# Substitutions in a minibinder against an Aureimonas EAL domain-containing protein

The target is an EAL domain-containing protein from unclassified Aureimonas.

Target sequence: MQRLKRGRIRQIIAYHAYRTTYQPLLRLSDDRIEGRECLTRFELEPYRSPDQWFQDASEVGLGLDLEFETMAAGLKGLAVMPPCDYLALNISPEALRDPRLSALLARVDLRRIVLELTEHAPVSDYGPILRVLAPLRSRGLRVAVDDVGAGYANLRHILCLRPDMIKLDISLTRDIQHCPAQIALLAGLVPFGKAIGARIVAEGVETVPQLRQLRGLGVDVAQGYLLGRPI

Starting binder sequence: MDEETEELLKEIFSGPLSGQTKFAVLIFRLGKAISEEKKREFLRGIKEKMKDPEFKRKAERLFERAAEMTDEEIIEELYRIL

In silico complex, binder last:
């Protein structure tokens, strides 16, 4: 099991067995694309979701190798994107602390980068993360936090990191137009974001009624298949 | 956001009471309807009562109705609960 898993991750890295895609992020105030999220699609059998491949890599000690491999590939998209668009890259807390990050970003205009922090385990001390991010943010880099729908844990993470963007999980948008509890949450979360300088990003937007509800609640940015698939 | 509000929220968000976390976020819906000092007062009340199971039930019931309530109705309920 572990030997086969490790061999597959090594193949992905050695043969570049993945494709980089970019999903548009629509600014709801004027319906213009303001940025794109880098999403990796792995091209090795058997099919596994990107999250499963990254989890497999982590389990065999190749998580950071795969992460930096795919981030480097993703950064190539800046050359072909409109110059006003930002590129959102997913990054783990461990990768933030890895020396390869400074090399990766050395020649990049950080004003065009949003780092989306993915969290798969509780962070006990935000100090090291904040110390890495502070100089990058002073050069224009922005930070987004994924809200996986977990509630209070994600809100504490948001308050500690003070991100530029808060991304709402699909579970919060799926039936928003018919769910009073989700409407109530966003009615508070949007002004909460404003109070800490963060914009609200809704993901998983698939229907016009969902979009209409999110716009009425004052959500700042949206992404989902209605608005554009990863390409 | 002022320092006191931030410290109150850090304490409220440190607990296991997710419904009350959502309730604290709901206070921000009342932005223009109440002063910053009144927001702090409500947040202090939430912090003070957040371990009380009776308060947890009341907060969850209010949260579930809030989408259909006016700001005035929410404020009245906050006074009753806190």
């Amino acid at each position: 099991m572990q030997r086969l898993k490790r061999g597959r991750i090594r193949q992905i890295i050695a043969y570049h067995a993945y494709r980089t895609t970019y999903q548009p992020l629509l600014r709801l105030s004027d319906d213009r694309i303001e940025g794109r999220e880098c999403l990796t699609r792995f091209e090795l059998e058997p099919y596994r979701s990107p999250d499963q491949w990254f989890q497999d890599a982590s389990e065999v000690g190749l998580g950071l190798d795969l992460e930096f491999e795919t981030m480097a590939a993703g950064l190539k998209g800046l050359a072909v994107m409109p110059p006003c668009d930002y590129l959102a890259l997913n990054i783990s807390p461990e990768a933030l602390r890895d020396p390869r990050l400074s090399a990766l970003l050395a020649r990049v205009d950080l004003r065009r980068i949003v780092l989306e922090l993915t969290e798969h385990a509780p962070v006990s001390d935000y100090g090291p993360i904040l110390r890495v991010l502070a100089p990058l943010r002073s050069r224009g880099l922005r930070v987004a936090v994924d809200d996986v729908g977990a509630g209070y844990a994600n809100l504490r993470h948001i308050l500690c990191l003070r991100p530029d963007m808060i991304k709402l999980d699909i579970s919060l948008t799926r039936d928003i137009q018919h769910c009073p509890a989700q409407i109530a949450l966003l009615a508070g979360l949007v002004p909460f974001g404003k109070a800490i300088g963060a914009r609200i990003v809704a993901e998983g937007v698939e229907t016009v009624p969902q979009l209409r509800q999110l716009r009425g609640l004052g959500v700042d940015v949206a992404q989902g298949y209605l608005l554009g698939r990863p390409i | 956001m002022d320092e006191e509000t931030e410290e109150l929220l850090k304490e409220i968000f440190s607990g296991p009471l997710s419904g009350q976390t959502k309730f604290a976020v709901l206070i921000f819906r009342l932005g223009k309807a109440i002063s910053e000092e009144k927001k702090r007062e409500f947040l202090r009340g939430i912090k003070e009562k957040m371990k009380d199971p009776e308060f947890k039930r009341k907060a969850e019931r209010l949260f579930e109705r809030a989408a259909e309530m006016t700001d005035e109705e929410i404020i009245e309920e906050l006074y009753r609960i806190l």

All structures and binding outcomes here come from computation, not from measurement.

1. If the K10S, V25Y candidate were made, would it lose grip on the target? Prediction: Yes, its grip would loosen greatly. In the starting binder, Lys10 rests on target Leu159, and Val25 on target Gly188 and Leu189. The candidate has no reliable bound structure. Tyrosine may be too bulky or serine too short, but their effects cannot be separated.

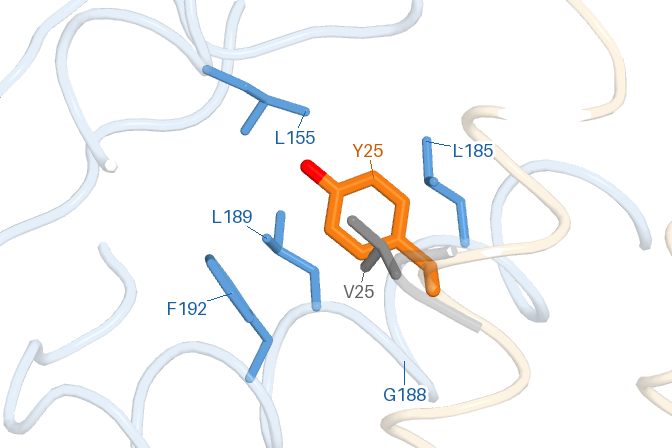
V25Y near target Leu155, Gly188 and Leu189, with the old side chain gray, the new one orange and target residues blue. Here and below, any dashes link polar atoms that lie close in one sampled model; the discussion ignores those that don't recur across predictions.

2. What's the binding verdict on L17M with V25L? Prediction: Favorable, with stronger binding. In a binder loop, Leu17 has no steady contact, whereas Met17 reaches target Leu155 and Leu185. On helix 2, Leu25 keeps valine's contacts and adds target Leu155 and Phe192. Together they probably cover this hydrophobic patch more fully. This candidate becomes the current lead.

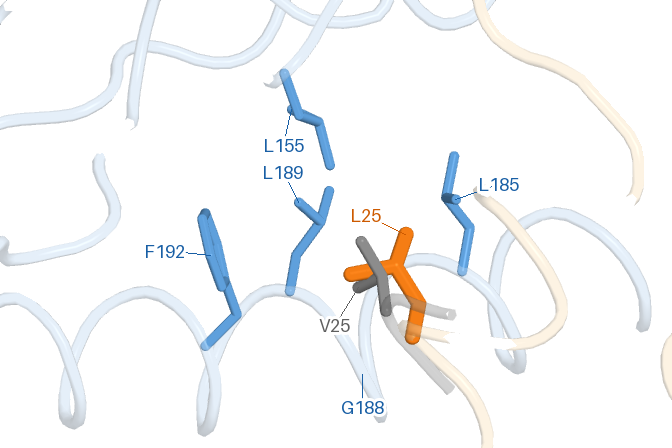
V25L among target Leu155, Leu185, Gly188, Leu189 and Phe192.

3. What is the expected affinity change for F63Q with E64N? Prediction: A large decrease. On binder helix 4, Phe63 lies against target Ala184 and Leu185, while Glu64 only grazes target Pro180. The candidate cannot be placed with confidence, plausibly because it gives up the ring's hydrophobic packing.

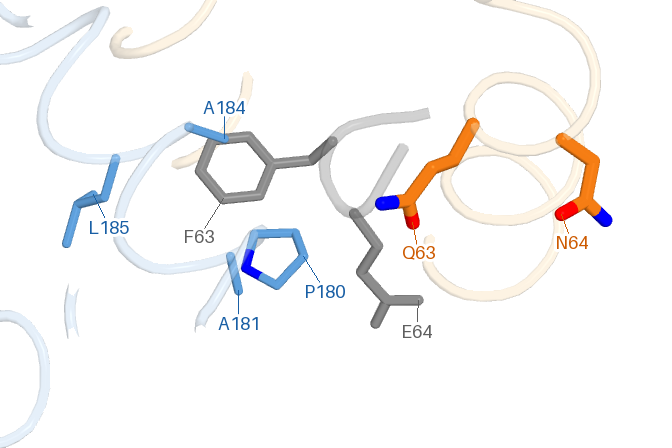
F63Q and E64N laid onto the earlier design's pose, near target Pro180, Ala181, Ala184 and Leu185.

4. What is the net effect on binding when the current lead takes K10L and E64N? Prediction: Essentially none. On binder helix 1, Leu10 keeps lysine's contact with target Leu159 and adds packing and a backbone hydrogen bond to target Arg156. Binder Asn64 merely brushes target Ala181. The extra contacts bring no evident benefit, and neither substitution is kept.

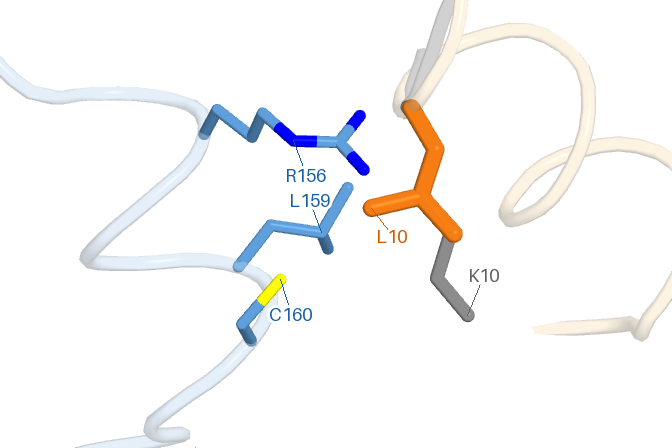
K10L beside target Arg156, Leu159 and Cys160.

5. Would ordering S14D with K22F give me a better binder than I have now? Prediction: No, a roughly equivalent one. Binder Ser14 skims target Asn154 and Arg156, and Asp14 settles against that arginine, whose charge complements its own. Neither lysine nor phenylalanine at binder position 22 holds a steady contact. The current lead stands.

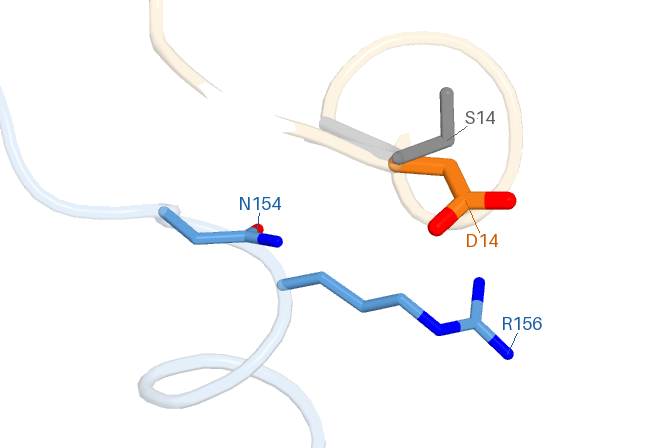
S14D beside target Asn154 and Arg156.

6. Does L26A with F63Q weaken binding? Prediction: Yes, severely. No dependable complex emerges. Binder Phe63 again gives up its packing against target Ala184 and Leu185. Binder Leu26 has no lasting target contact, though shortening it might disturb the binder's own fold.

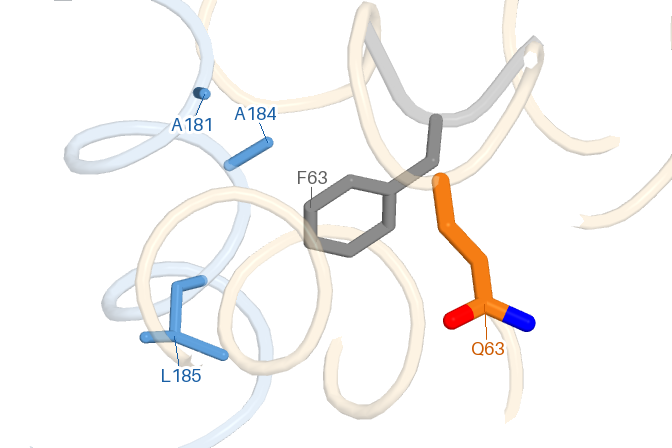
F63Q laid onto the earlier design's pose, near target Ala181, Ala184 and Leu185.

7. If the K22F, F63Q candidate were made, would it lose grip on the target? Prediction: No, its grip would tighten. Unlike lysine, binder Phe22 reaches target Ala184, previously covered by Phe63. Binder Gln63 sits against target Ala181 and hydrogen-bonds to its backbone. Neither substitution helps in its earlier pairings, which suggests cooperation: one replaces the lost ring while the other adds a polar anchor. Both join Met17 and Leu25 in the current lead.

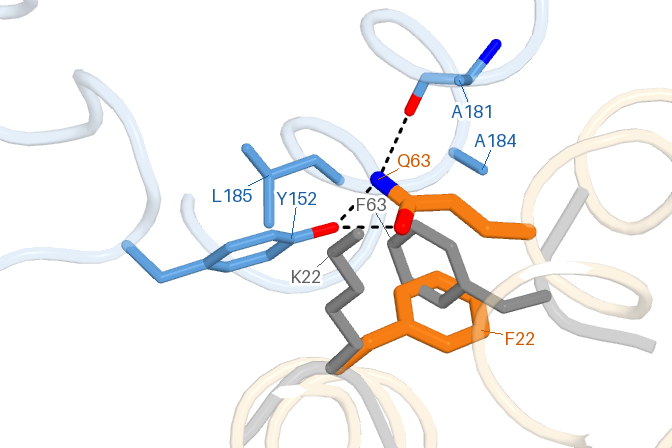
F63Q and K22F near target Tyr152, Ala181, Ala184 and Leu185.

8. What's the binding verdict on T5I with E64N? Prediction: Indifferent, with no real change. Binder position 5, on helix 1, has no steady target contact either way. Asn64, like Glu64, only skirts target Pro180 and Ala181. Both positions appear peripheral, and neither substitution is retained.

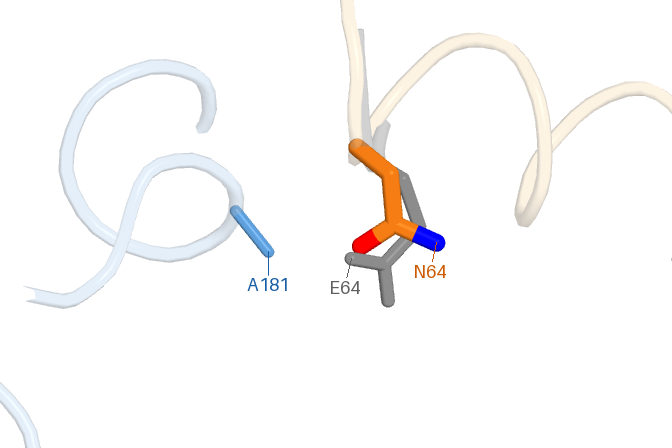
E64N beside target Ala181.

9. What is the expected affinity change for S14D with E64N? Prediction: None to speak of. Binder Asp14 again meets target Arg156 more fully than serine does, but no salt bridge appears. Asn64 stays at the fringe, by target Pro180 and Ala181. The current lead is unchanged.

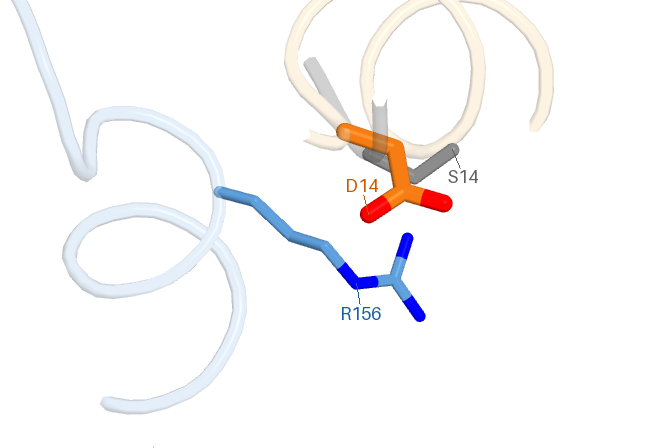
S14D beside target Arg156.

10. What is the net effect on binding when the current lead takes F22I and A66Y? Prediction: A large net loss. Binder Phe22 rests on target Ala184, which Ala66 on helix 4 just touches, and neither replacement holds a contact. The binder shifts, and its Phe13 loses target Arg156. Isoleucine may lack the reach, or tyrosine may crowd a tight space.

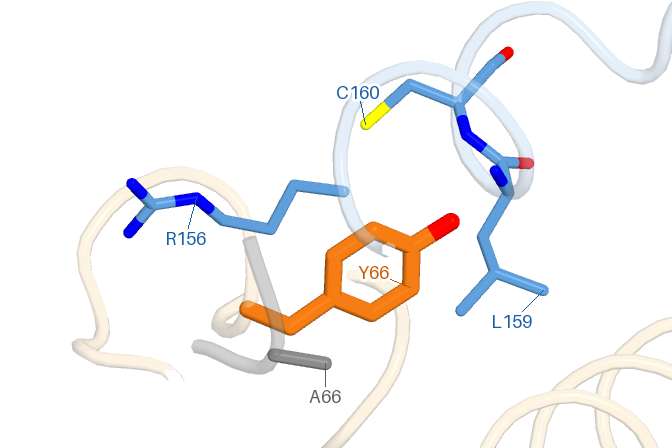
A66Y with the old binder laid onto the new pose, showing target Arg156, Leu159 and Cys160.

11. Would ordering L25I with Q63H give me a better binder than I have now? Prediction: No, a much worse one. The pose moves, with binder Ile25 off the hydrophobic patch and His63 lacking glutamine's hydrogen bond to target Ala181. Binder Phe22 also leaves target Ala184. Isoleucine branches closer to the backbone than leucine, and histidine is stiffer than glutamine, so either could spoil the fit.

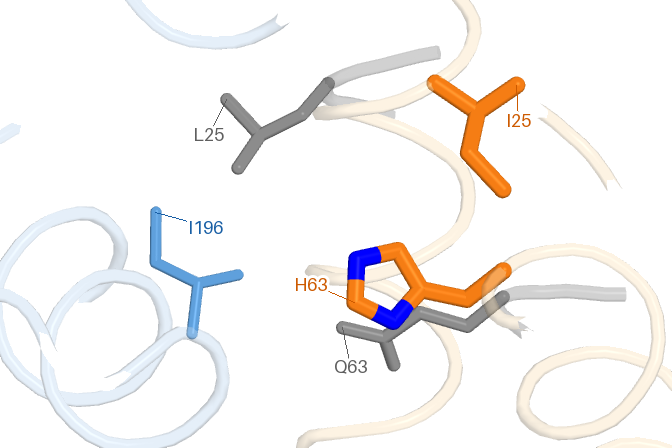
L25I and Q63H with the old binder laid onto the new pose, showing target Ile196.

12. Does L25V with Q63F weaken binding? Prediction: Yes, greatly. Binder Val25 keeps target Gly188 and Leu189 but loses Leu155, Leu185 and Phe192. Binder Phe63 covers target Ala181, Ala184 and Leu185 without the hydrogen bond, while Phe22 loses its hold on Ala184. The two rings may compete for one spot.

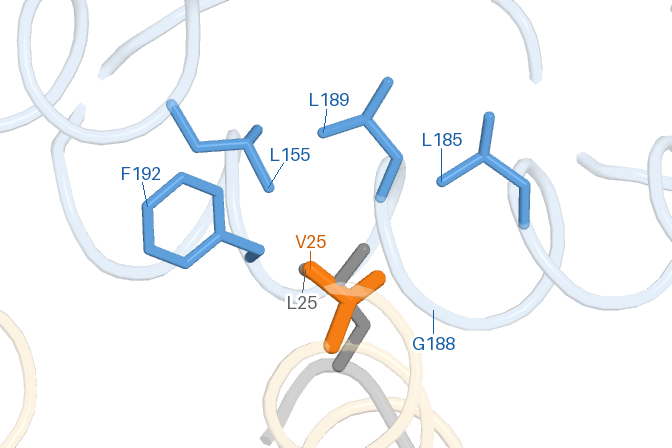
L25V among target Leu155, Leu185, Gly188, Leu189 and Phe192.

13. If the F13Y, Q63L candidate were made, would it lose grip on the target? Prediction: Yes, its grip would loosen sharply. On binder helix 1, Phe13 spans target Leu155, Arg156, Leu159 and Phe192, whereas Tyr13 keeps only Leu155. Its hydroxyl may be unwelcome in this largely nonpolar site. Binder Leu63 contacts target Ala181 and Ala184, but its side chain cannot hydrogen-bond, so both substitutions may contribute.

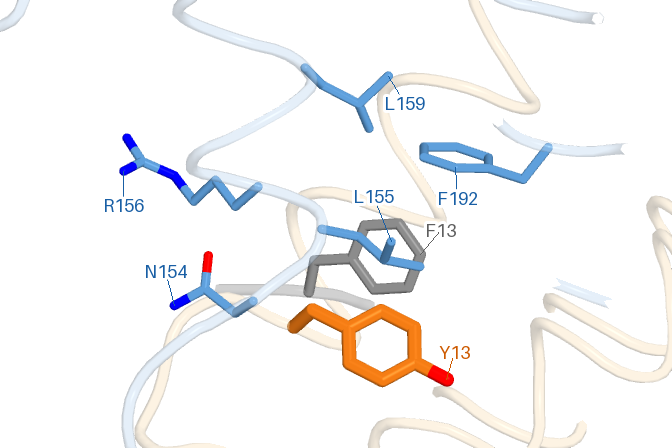
F13Y among target Leu155, Arg156, Leu159 and Phe192.

14. What's the binding verdict on R29H with E64W? Prediction: Unfavorable, with far weaker binding. Arg29 on binder helix 2 lies against target Ala187, and Glu64 sits at the interface's edge. The candidate yields no trustworthy pose, so contacts cannot show whether the shorter histidine or the bulky tryptophan is responsible.

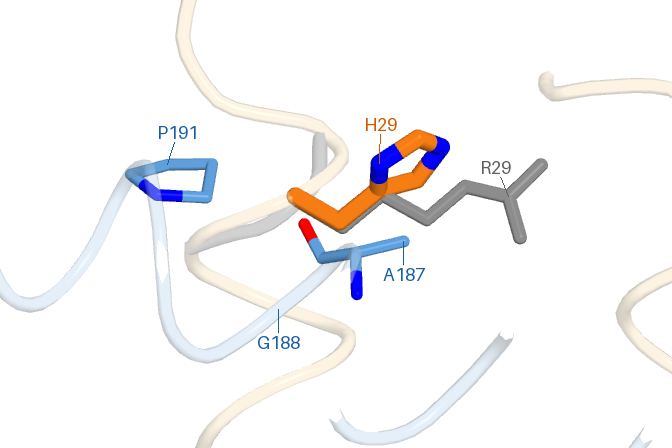
R29H near target Ala187, Gly188 and Pro191.

15. What is the expected affinity change for M17L with L25V? Prediction: A large decrease. In the current lead, Met17 touches target Ala153, while Leu17 meets target Leu155 instead. Binder Val25 again loses target Leu155, Leu185 and Phe192. The parallel with candidate 12 suggests that valine is too short, although no candidate changes it alone.

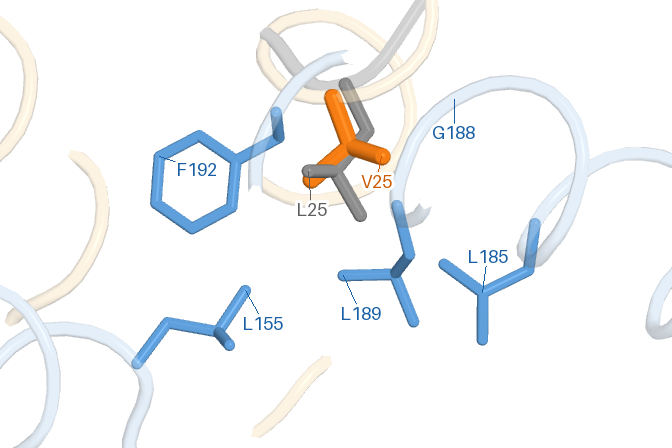
L25V beside target Leu155, Leu185, Gly188, Leu189 and Phe192.

The best design overall is candidate 7, which carries L17M, K22F, V25L and F63Q. Its interface is modelled with confidence, and it is predicted to bind better than the starting design.

Final binder sequence: MDEETEELLKEIFSGPMSGQTFFALLIFRLGKAISEEKKREFLRGIKEKMKDPEFKRKAERLQERAAEMTDEEIIEELYRIL

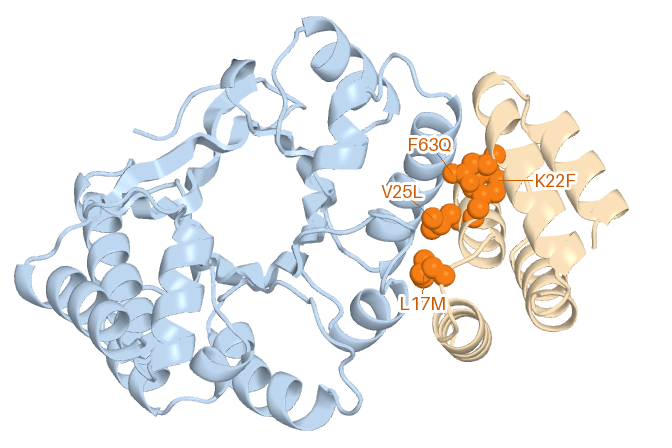
The whole final complex, with the target pale blue, the binder pale orange and side chains that differ from the start as orange spheres.

What does this target want from a binder? The predictions favor closely fitted hydrophobic side chains over target Leu155, Leu159, Leu185, Leu189 and Phe192, chiefly binder Phe13 and Leu25. Binder Met17, introduced alongside Leu25, reaches target Ala153. Near target Ala181 and Ala184, they favor a pair: phenylalanine at binder position 22 for packing, and glutamine at 63 to bond with the target's backbone.

Unchanged binder residues complete the modelled interface. Glu6 forms a salt bridge with target Arg162, and Phe28 covers target Pro191, Phe192 and Ala195. Binder Lys10, Thr21, Arg29 and Ala67 meet target Leu159, Leu155, Ala187 and Ile183, respectively.

The predictions argue against Gln63 without Phe22, and against replacing that glutamine once the pair is present. They also disfavor candidates carrying valine, isoleucine or tyrosine at binder position 25, or F13Y, F22I with A66Y, or R29H with E64W, although paired substitutions leave individual blame uncertain. T5I, K10L, S14D and E64N offer no predicted gain in the combinations tried.